# Nanobody substitutions at the surface of elongation factor 1-beta

The target is elongation factor 1-beta from the TACK group of archaea, a nucleotide exchange factor in protein synthesis. The site lies on its beta strands, beside a helix, and mixes hydrophobic and charged side chains.

Target sequence: MSKVLIRIRILPTETSVDLKELASRISTALKGIADVIRTVEEPIAFGLSALIVDLVMDEREGGTYDIEQTLSSVDGIGELDIVRVSLLSGA

Starting nanobody: QVQLQESGGGLVQTGGSLRLSCKASGRTSSIFAMAWSRQAPGKQREFVASIILKYSVTYYSGSVKGRFTVSRDNAKETVYLQMNDLKPEDSAVYYCAASTTGIETYSPSNYDYWGRGTQVTVSS

This is the structural model for those sequences.
């Protein structure tokens, strides 16, 4: 079964959202679906950062949609964009 | 505990190449990621490259992307940094680091174990 690396970009609902806690909630929500391997806070403006999340999951139809649906219930996510999907060659 | 030992540093001319090695020993099964950082005199330590061992996913700083390649030898618990097209700005002590936290970040504080470093000097 091939694996894919998916990069998502998350804007929090407001500047007061603790991005370390948000990353933890995202990792917990995706347990069993995808393995979160990298989280990075990227400054956008005064007091506001995006959260960049890289995750790995099995390649399957509807995979990115499942990610979006699962994360739709996570408090603190204002916007979510799938930035990149790449096929991993090994494993 | 994990111990890390770098090797392969030295003096090279601009445009040249070097290959650094980092051998891990001890409780290596707990290692999630290995990374290279560097520090020039009077400068802050900066991230160079990393590899997530489980998936062989690699990350690079913008200053080295396209010139440096990180790779691993699964059989020997060794990670390499192939450095091509070297520039004087690449001169630094290069450190190997390892993380057991399960998630890669940009921060050196995410790395639990550090090697002693190996000097790379790129002459004009």
């Amino acid at each position: 079964m091939s694996k894919v690396l998916i990069r998502i970009r998350i804007l929090p609902t407001e500047t007061s959202v603790d991005l370390k806690e948000l990353a933890s909630r995202i990792s917990t929500a995706l347990k069993g679906i995808a393995d979160v391997i990298r989280t990075v806070e990227e400054p956008i403006a005064f007091g506001l950062s995006a959260l960049i999340v890289d995750l790995v999951m099995d390649e399957r139809e509807g995979g990115t949609y499942d990610i979006e649906q699962t994360l739709s219930s996570v408090d603190g996510i204002g916007e979510l964009d799938i930035v990149r999907v790449s096929l991993l060659s090994g494993a | 505990q994990v111990q890390l030992q770098e090797s392969g540093g030295g003096l090279v001319q601009t445009g040249g190449s070097l290959r650094l090695s980092c051998k891990a020993s001890g409780r290596t099964s707990s290692i999630f990621a290995m990374a290279w950082s560097r520090q020039a005199p009077g400068k802050q330590r900066e991230f160079v490259a990393s590899i997530i061992l489980k998936y062989s996913v690699t990350y690079y700083s913008g200053s080295v992307k396209g010139r440096f390649t990180v790779s691993r030898d699964n059989a020997k618990e060794t990670v390499y940094l192939q450095m091509n097209d070297l520039k004087p700005e690449d001169s630094a002590v290069y450190y190997c680091a390892a993380s057991t936290t399960g998630i890669e970040t940009y921060s050196p504080s995410n790395y639990d174990y550090w090697g002693r470093g190996t000097q790379v000097t790129v002459s004009s």

Every structure and binding outcome here is computed, not measured. Numbering is sequential along each chain and follows no antibody scheme. Each step modifies the reference, the best design so far. Substitutions are always in the binder, and their contact partners belong to the target.

## CDR1, CDR2 and CDR3 on the strands

Step 1 combines A33V, at a CDR1 position without steady contact, with I52V, where CDR2 rests on target I37. Predicted binding is stronger, and both enter the reference. V52 still meets I37 and binder I103 joins it, while V33 makes no steady contact. Packing around I37 may improve, but neither substitution is isolated.

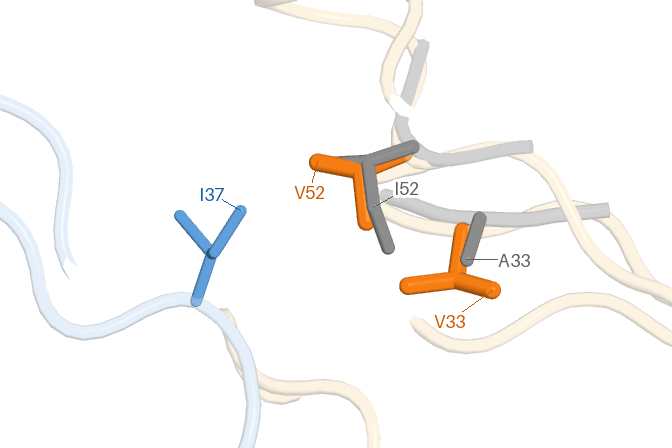
I52V and A33V are shown with target I37, with old side chains gray, new ones orange and target residues blue. Each close-up shows one of several predicted models, with close polar atoms joined by dashes; the text counts only contacts that most of the models share.

Step 2 introduces Y55W and T105W. Binder Y55 hydrogen-bonds to target D35 and lies against I37, V56 and L88, while T105 grazes T39 and V40. Computed binding goes down sharply. W55 trades I37 and L88 for K3, W105 bonds to the I37 backbone, and binder E104 loses its own bond there. Either large ring could disturb the fit.

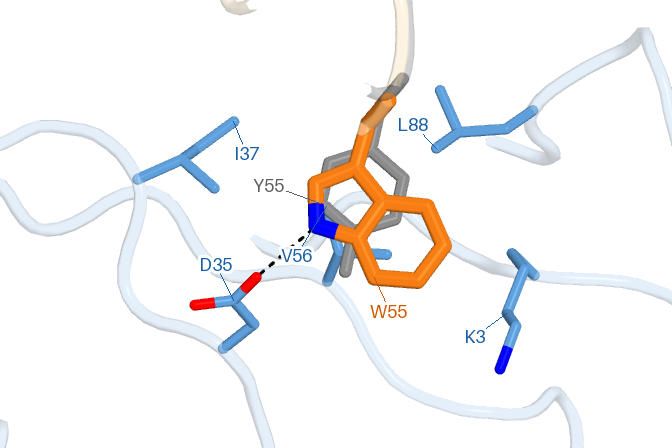
Y55W is shown with target K3, D35, I37, V56 and L88.

Step 3 pairs V52I, a reversion against target I37, with Y106E, replacing a tyrosine that hydrogen-bonds to R38 and touches V40. The variant comes out ahead in the prediction and becomes the reference. E106 forms a salt bridge with R38 and retains V40, while binder I103 leaves I37. Charge pairing is a plausible cause, though the reversion may contribute.

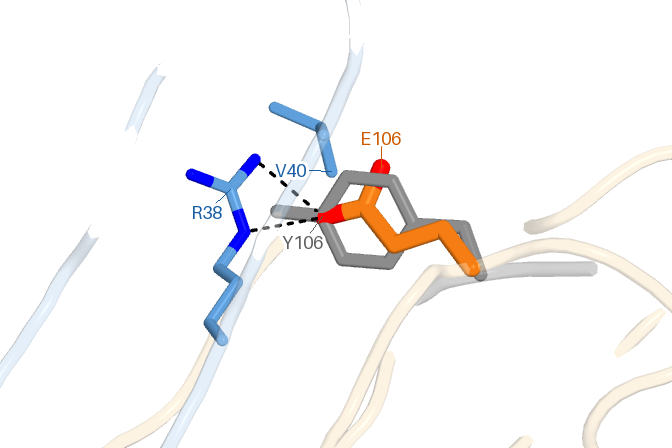
Y106E is shown with target R38 and V40.

## Around target R38 and T39

Step 4 makes E104Y and E106Q. Binder E104 touches R38 and shares backbone hydrogen bonds with I37 and T39, while E106 holds the salt bridge. Predicted binding is weaker. Y104 loses the I37 bond, and Q106 scarcely reaches R38 or V40. Removing negative charge near the arginine probably hurts.

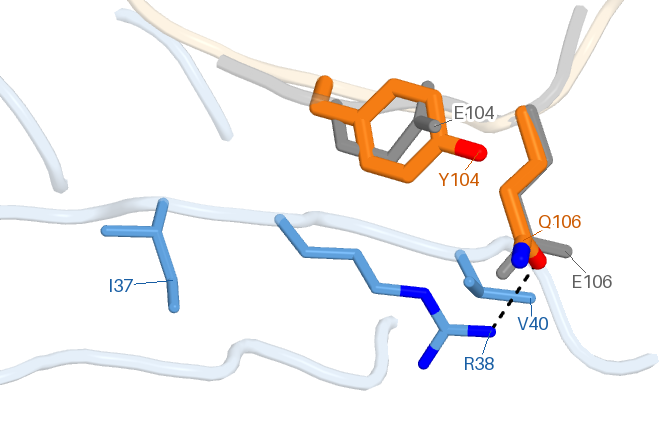
E104Y and E106Q appear with target I37, R38 and V40.

In step 5, G102H replaces a glycine that brushes target V36 and I37, and E106W replaces the partner of R38. The predicted effect is strongly negative. H102 makes only glancing contact, W106 has no steady partner, and binder Y55 leaves L88. The lost salt bridge may be compounded by reduced loop flexibility.

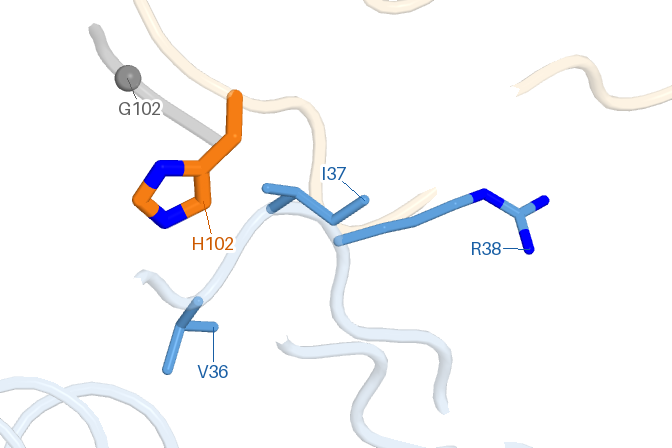
G102H appears with target V36, I37 and R38.

Step 6 tests Y59E and I103Y. Binder Y59 lies against R38 and hydrogen-bonds to D54, while I103 contacts R38 and T39. Computed binding goes down. The pose shifts: Y103 reaches K20, A23 and E41, and E59 gains a salt bridge with R7. However, E59 sits near target D54 and binder E104 near target E41, so repulsion may outweigh the gains.

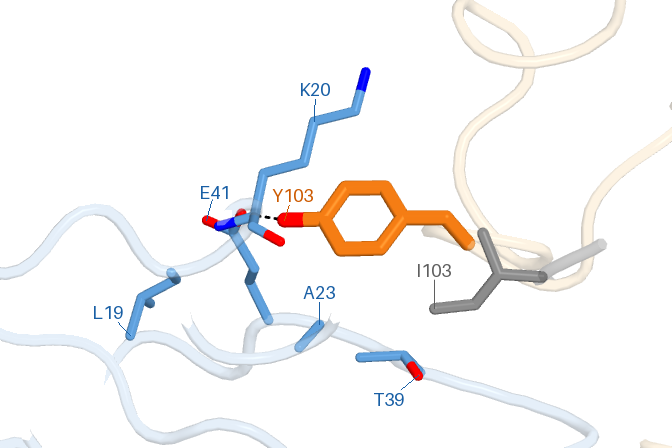
I103Y is shown with target L19, K20, A23, T39 and E41, with the old binder laid onto the new pose.

Step 7 applies I103L at the same contact with R38 and T39, plus T105S, where threonine skims T39 and V40. The pair is predicted to diminish binding. L103 lies against V36, I37 and R38, and S105 has no steady partner. Binder E104 gains a salt bridge with R38 but loses its backbone pairing with T39, and E106 leaves V40, suggesting a less well seated loop.

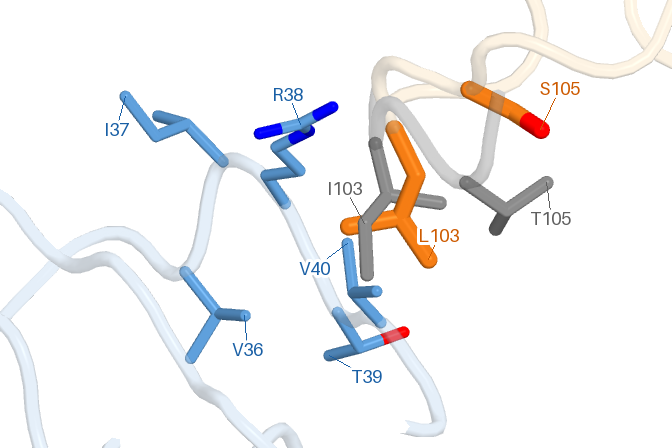
I103L and T105S appear with target residues V36 through V40.

Step 8 makes S99M alone, at a CDR3 position with no steady target contact. Computed binding goes up, and M99 is carried forward. The methionine has no steady contact either, but the loop rearranges. Binder G102 pairs with the T39 backbone, I103 meets A23 and E104 meets K20, while both leave R38 and E104 gives up its I37 bond. The benefit is presumably indirect, through loop shape.

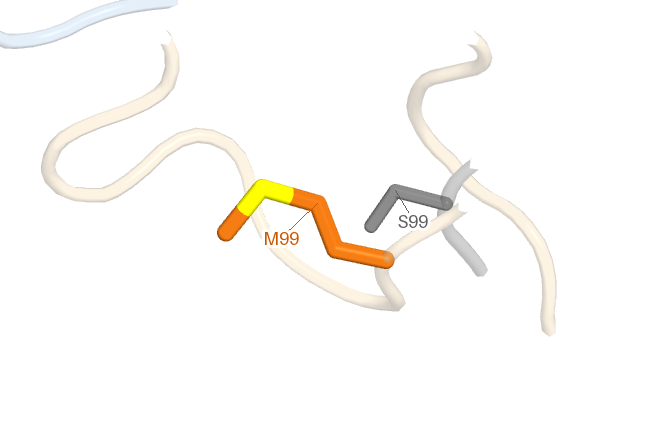
S99M is shown with no target residue near enough to draw.

## The CDR2 tyrosines

Step 9 combines Y55R, at the contact with target D35, I37, V56 and L88, with G102Y, at the backbone bond to T39. The variant falls far behind in the prediction. It cannot be placed reliably on the target, so contacts offer no explanation.

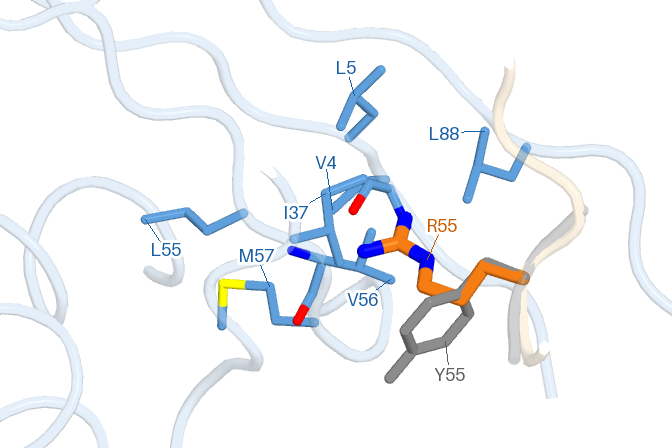
Y55R is laid onto the earlier design's pose, among target residues including L5, I37, V56 and L88.

In step 10, Y59F removes the hydroxyl that bonds to target D54, and E106N removes the charge facing R38. The predicted effect is negative. F59 still touches R38 and D54, and N106 touches V40, but the hydrogen bond and salt bridge are gone. Either loss could be responsible.

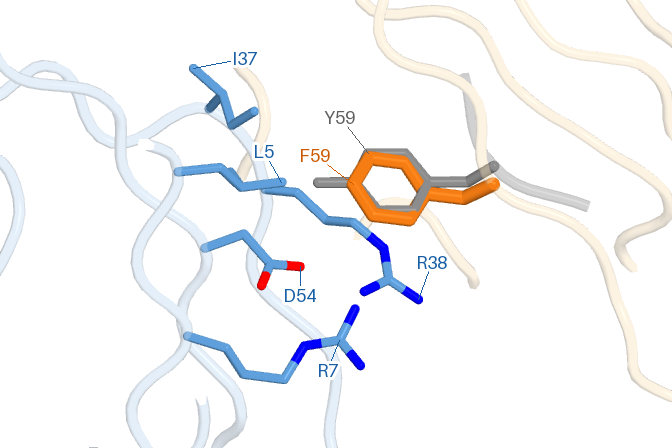
Y59F appears with target L5, R7, I37, R38 and D54.

Step 11 changes only that tyrosine beside R38 and D54, through Y59V. Predicted binding is much weaker. V59 retains R38 but loses D54 altogether, suggesting that the position benefits from both the ring's reach and its hydroxyl.

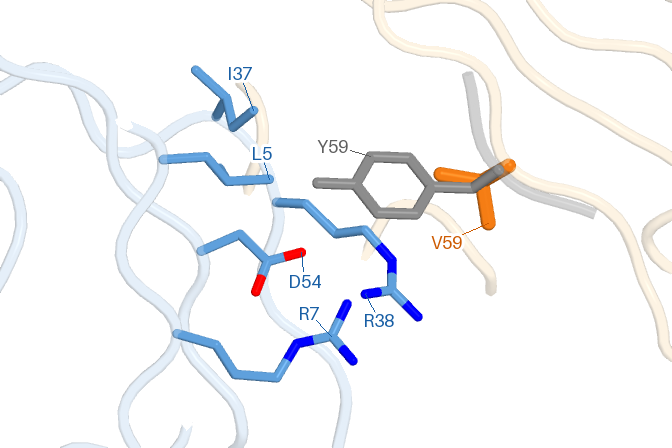
Y59V appears with target L5, R7, I37, R38 and D54.

## CDR3 beside the target helix

Step 12 joins T58P, at a CDR2 position without steady contact, to I103L, where isoleucine now rests on target A23. The pair comes out behind in the prediction. L103 keeps A23 and adds S24, binder T105 gains R38, and P58 stays unengaged. These contacts do not explain the decline, although proline might strain CDR2.

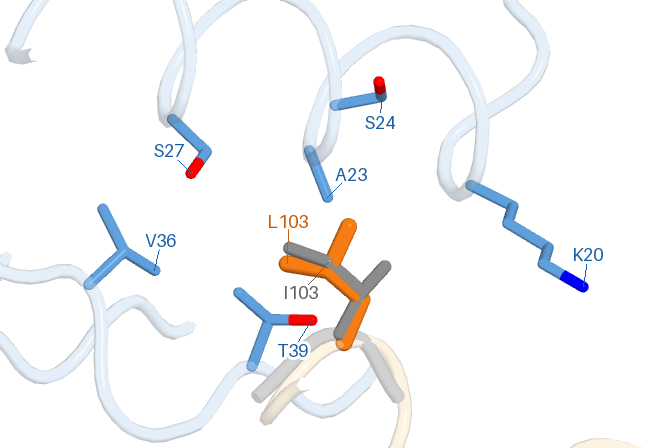
I103L is shown among target residues including K20, A23, S24 and S27.

Step 13 enlarges the same partner of A23 with I103W. This is predicted to diminish binding greatly. W103 spreads across L19, K20, A23, T39, E41 and L51, yet binder E104 and T105 each lose a hydrogen bond to T39. The broader packing apparently comes at the expense of the loop's alignment with the strand.

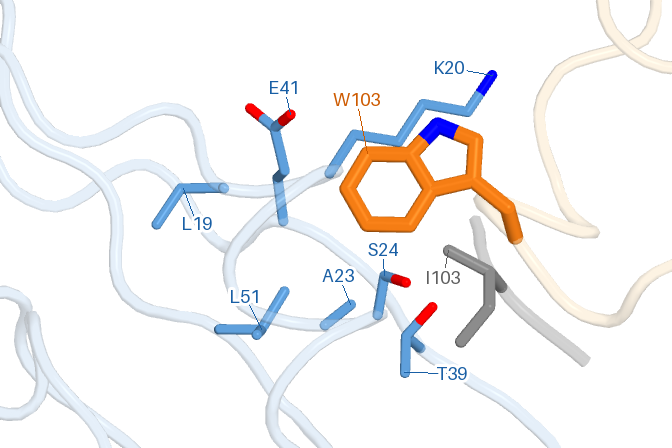
I103W is shown with target L19, K20, A23, S24, T39, E41 and L51.

Step 14 makes V33K, where valine lightly contacts I37, and G102A, where glycine pairs with T39. Computed binding goes down steeply. K33 finds no steady partner, A102 loses the T39 bond, and binder I103 and E104 leave A23 and K20. The loop may need glycine's flexibility, or lysine may be poorly accommodated near hydrophobic I37.

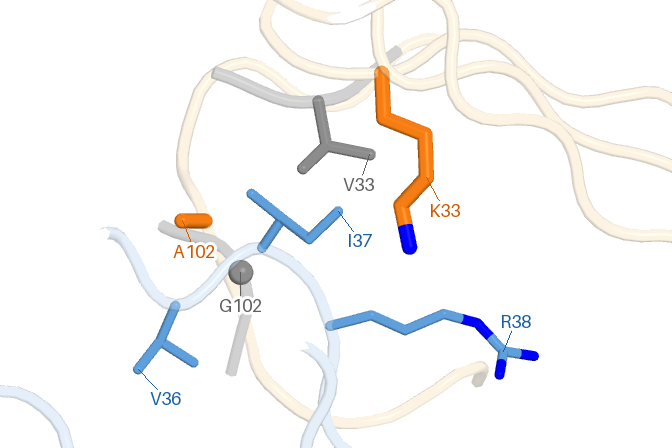
G102A and V33K appear with target V36, I37 and R38.

In step 15, N110S shortens a side chain that hydrogen-bonds to target K20. Predicted binding is essentially unchanged, and the reference keeps N110. S110 only grazes K20, so that bond probably contributes little.

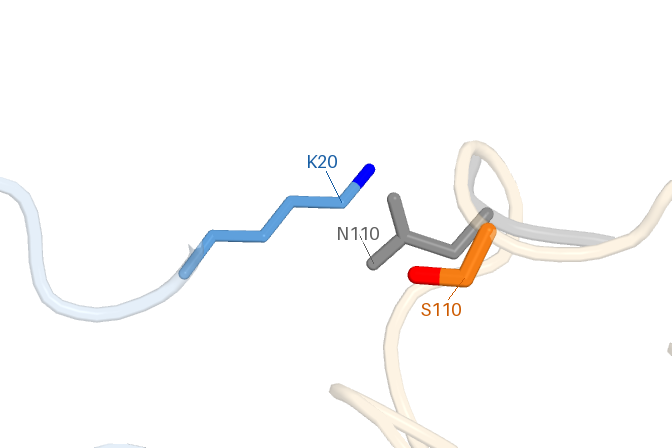
N110S is shown with target K20.

Step 16 combines S56G, at a CDR2 position lacking steady contact, with E104D. Binder E104 touches K20 and the like-charged E41, and bonds to T39 through its backbone. Computed binding stays about level, and neither substitution is kept. D104 loses the packing but retains the T39 bonds and remains near E41, suggesting that the backbone matters more here than side-chain length.

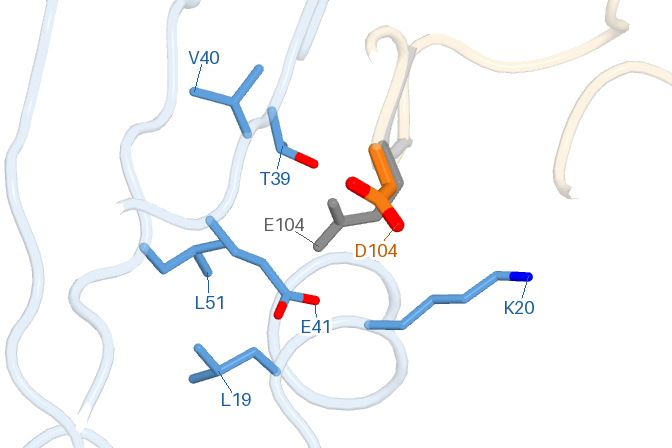
E104D appears with target L19, K20, T39, V40, E41 and L51.

## The whole interface

The best design is the reference from step 8, carrying A33V, S99M and Y106E, with I52 restored. Its predicted binding is far stronger than that of the starting nanobody, and its interface is modelled with confidence.

Final sequence: QVQLQESGGGLVQTGGSLRLSCKASGRTSSIFVMAWSRQAPGKQREFVASIILKYSVTYYSGSVKGRFTVSRDNAKETVYLQMNDLKPEDSAVYYCAAMTTGIETESPSNYDYWGRGTQVTVSS

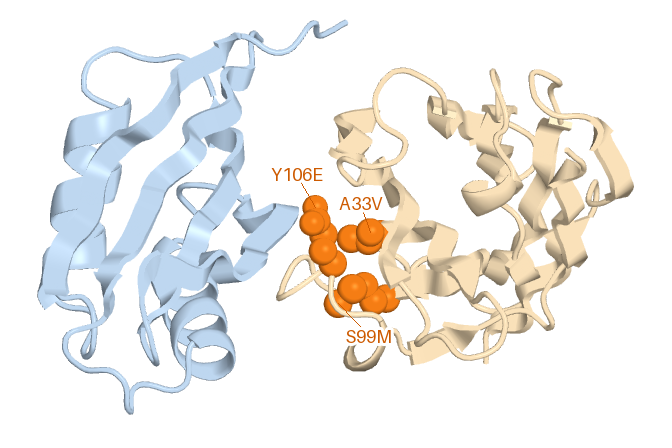
The final complex shows the target in pale blue and the binder in pale orange, with side chains that differ from the start as orange spheres.

The predictions favor hydrophobic cover over target I37 and L88, supplied by binder F32, I52, Y55 and V57. Around it they favor matched polar partners: binder K54 and Y55 for target D35, tyrosine at 59 for target D54, and glutamate at 106 for target R38. In CDR3 they favor backbone hydrogen bonds to target T39 from positions 102, 104 and 105, with glycine at 102, isoleucine at 103 and methionine at 99 as a likely indirect support. Shorter side chains appear tolerated at binder positions 56, 104 and 110.

The clearest things to avoid are valine at 59 and tryptophan at 103, each tested alone. Variants that replace Y55, G102 or E106 also fall behind in the prediction, though always with a second substitution present. Added contacts appear to be a poor trade when they loosen the pairing between CDR3 and the target strand.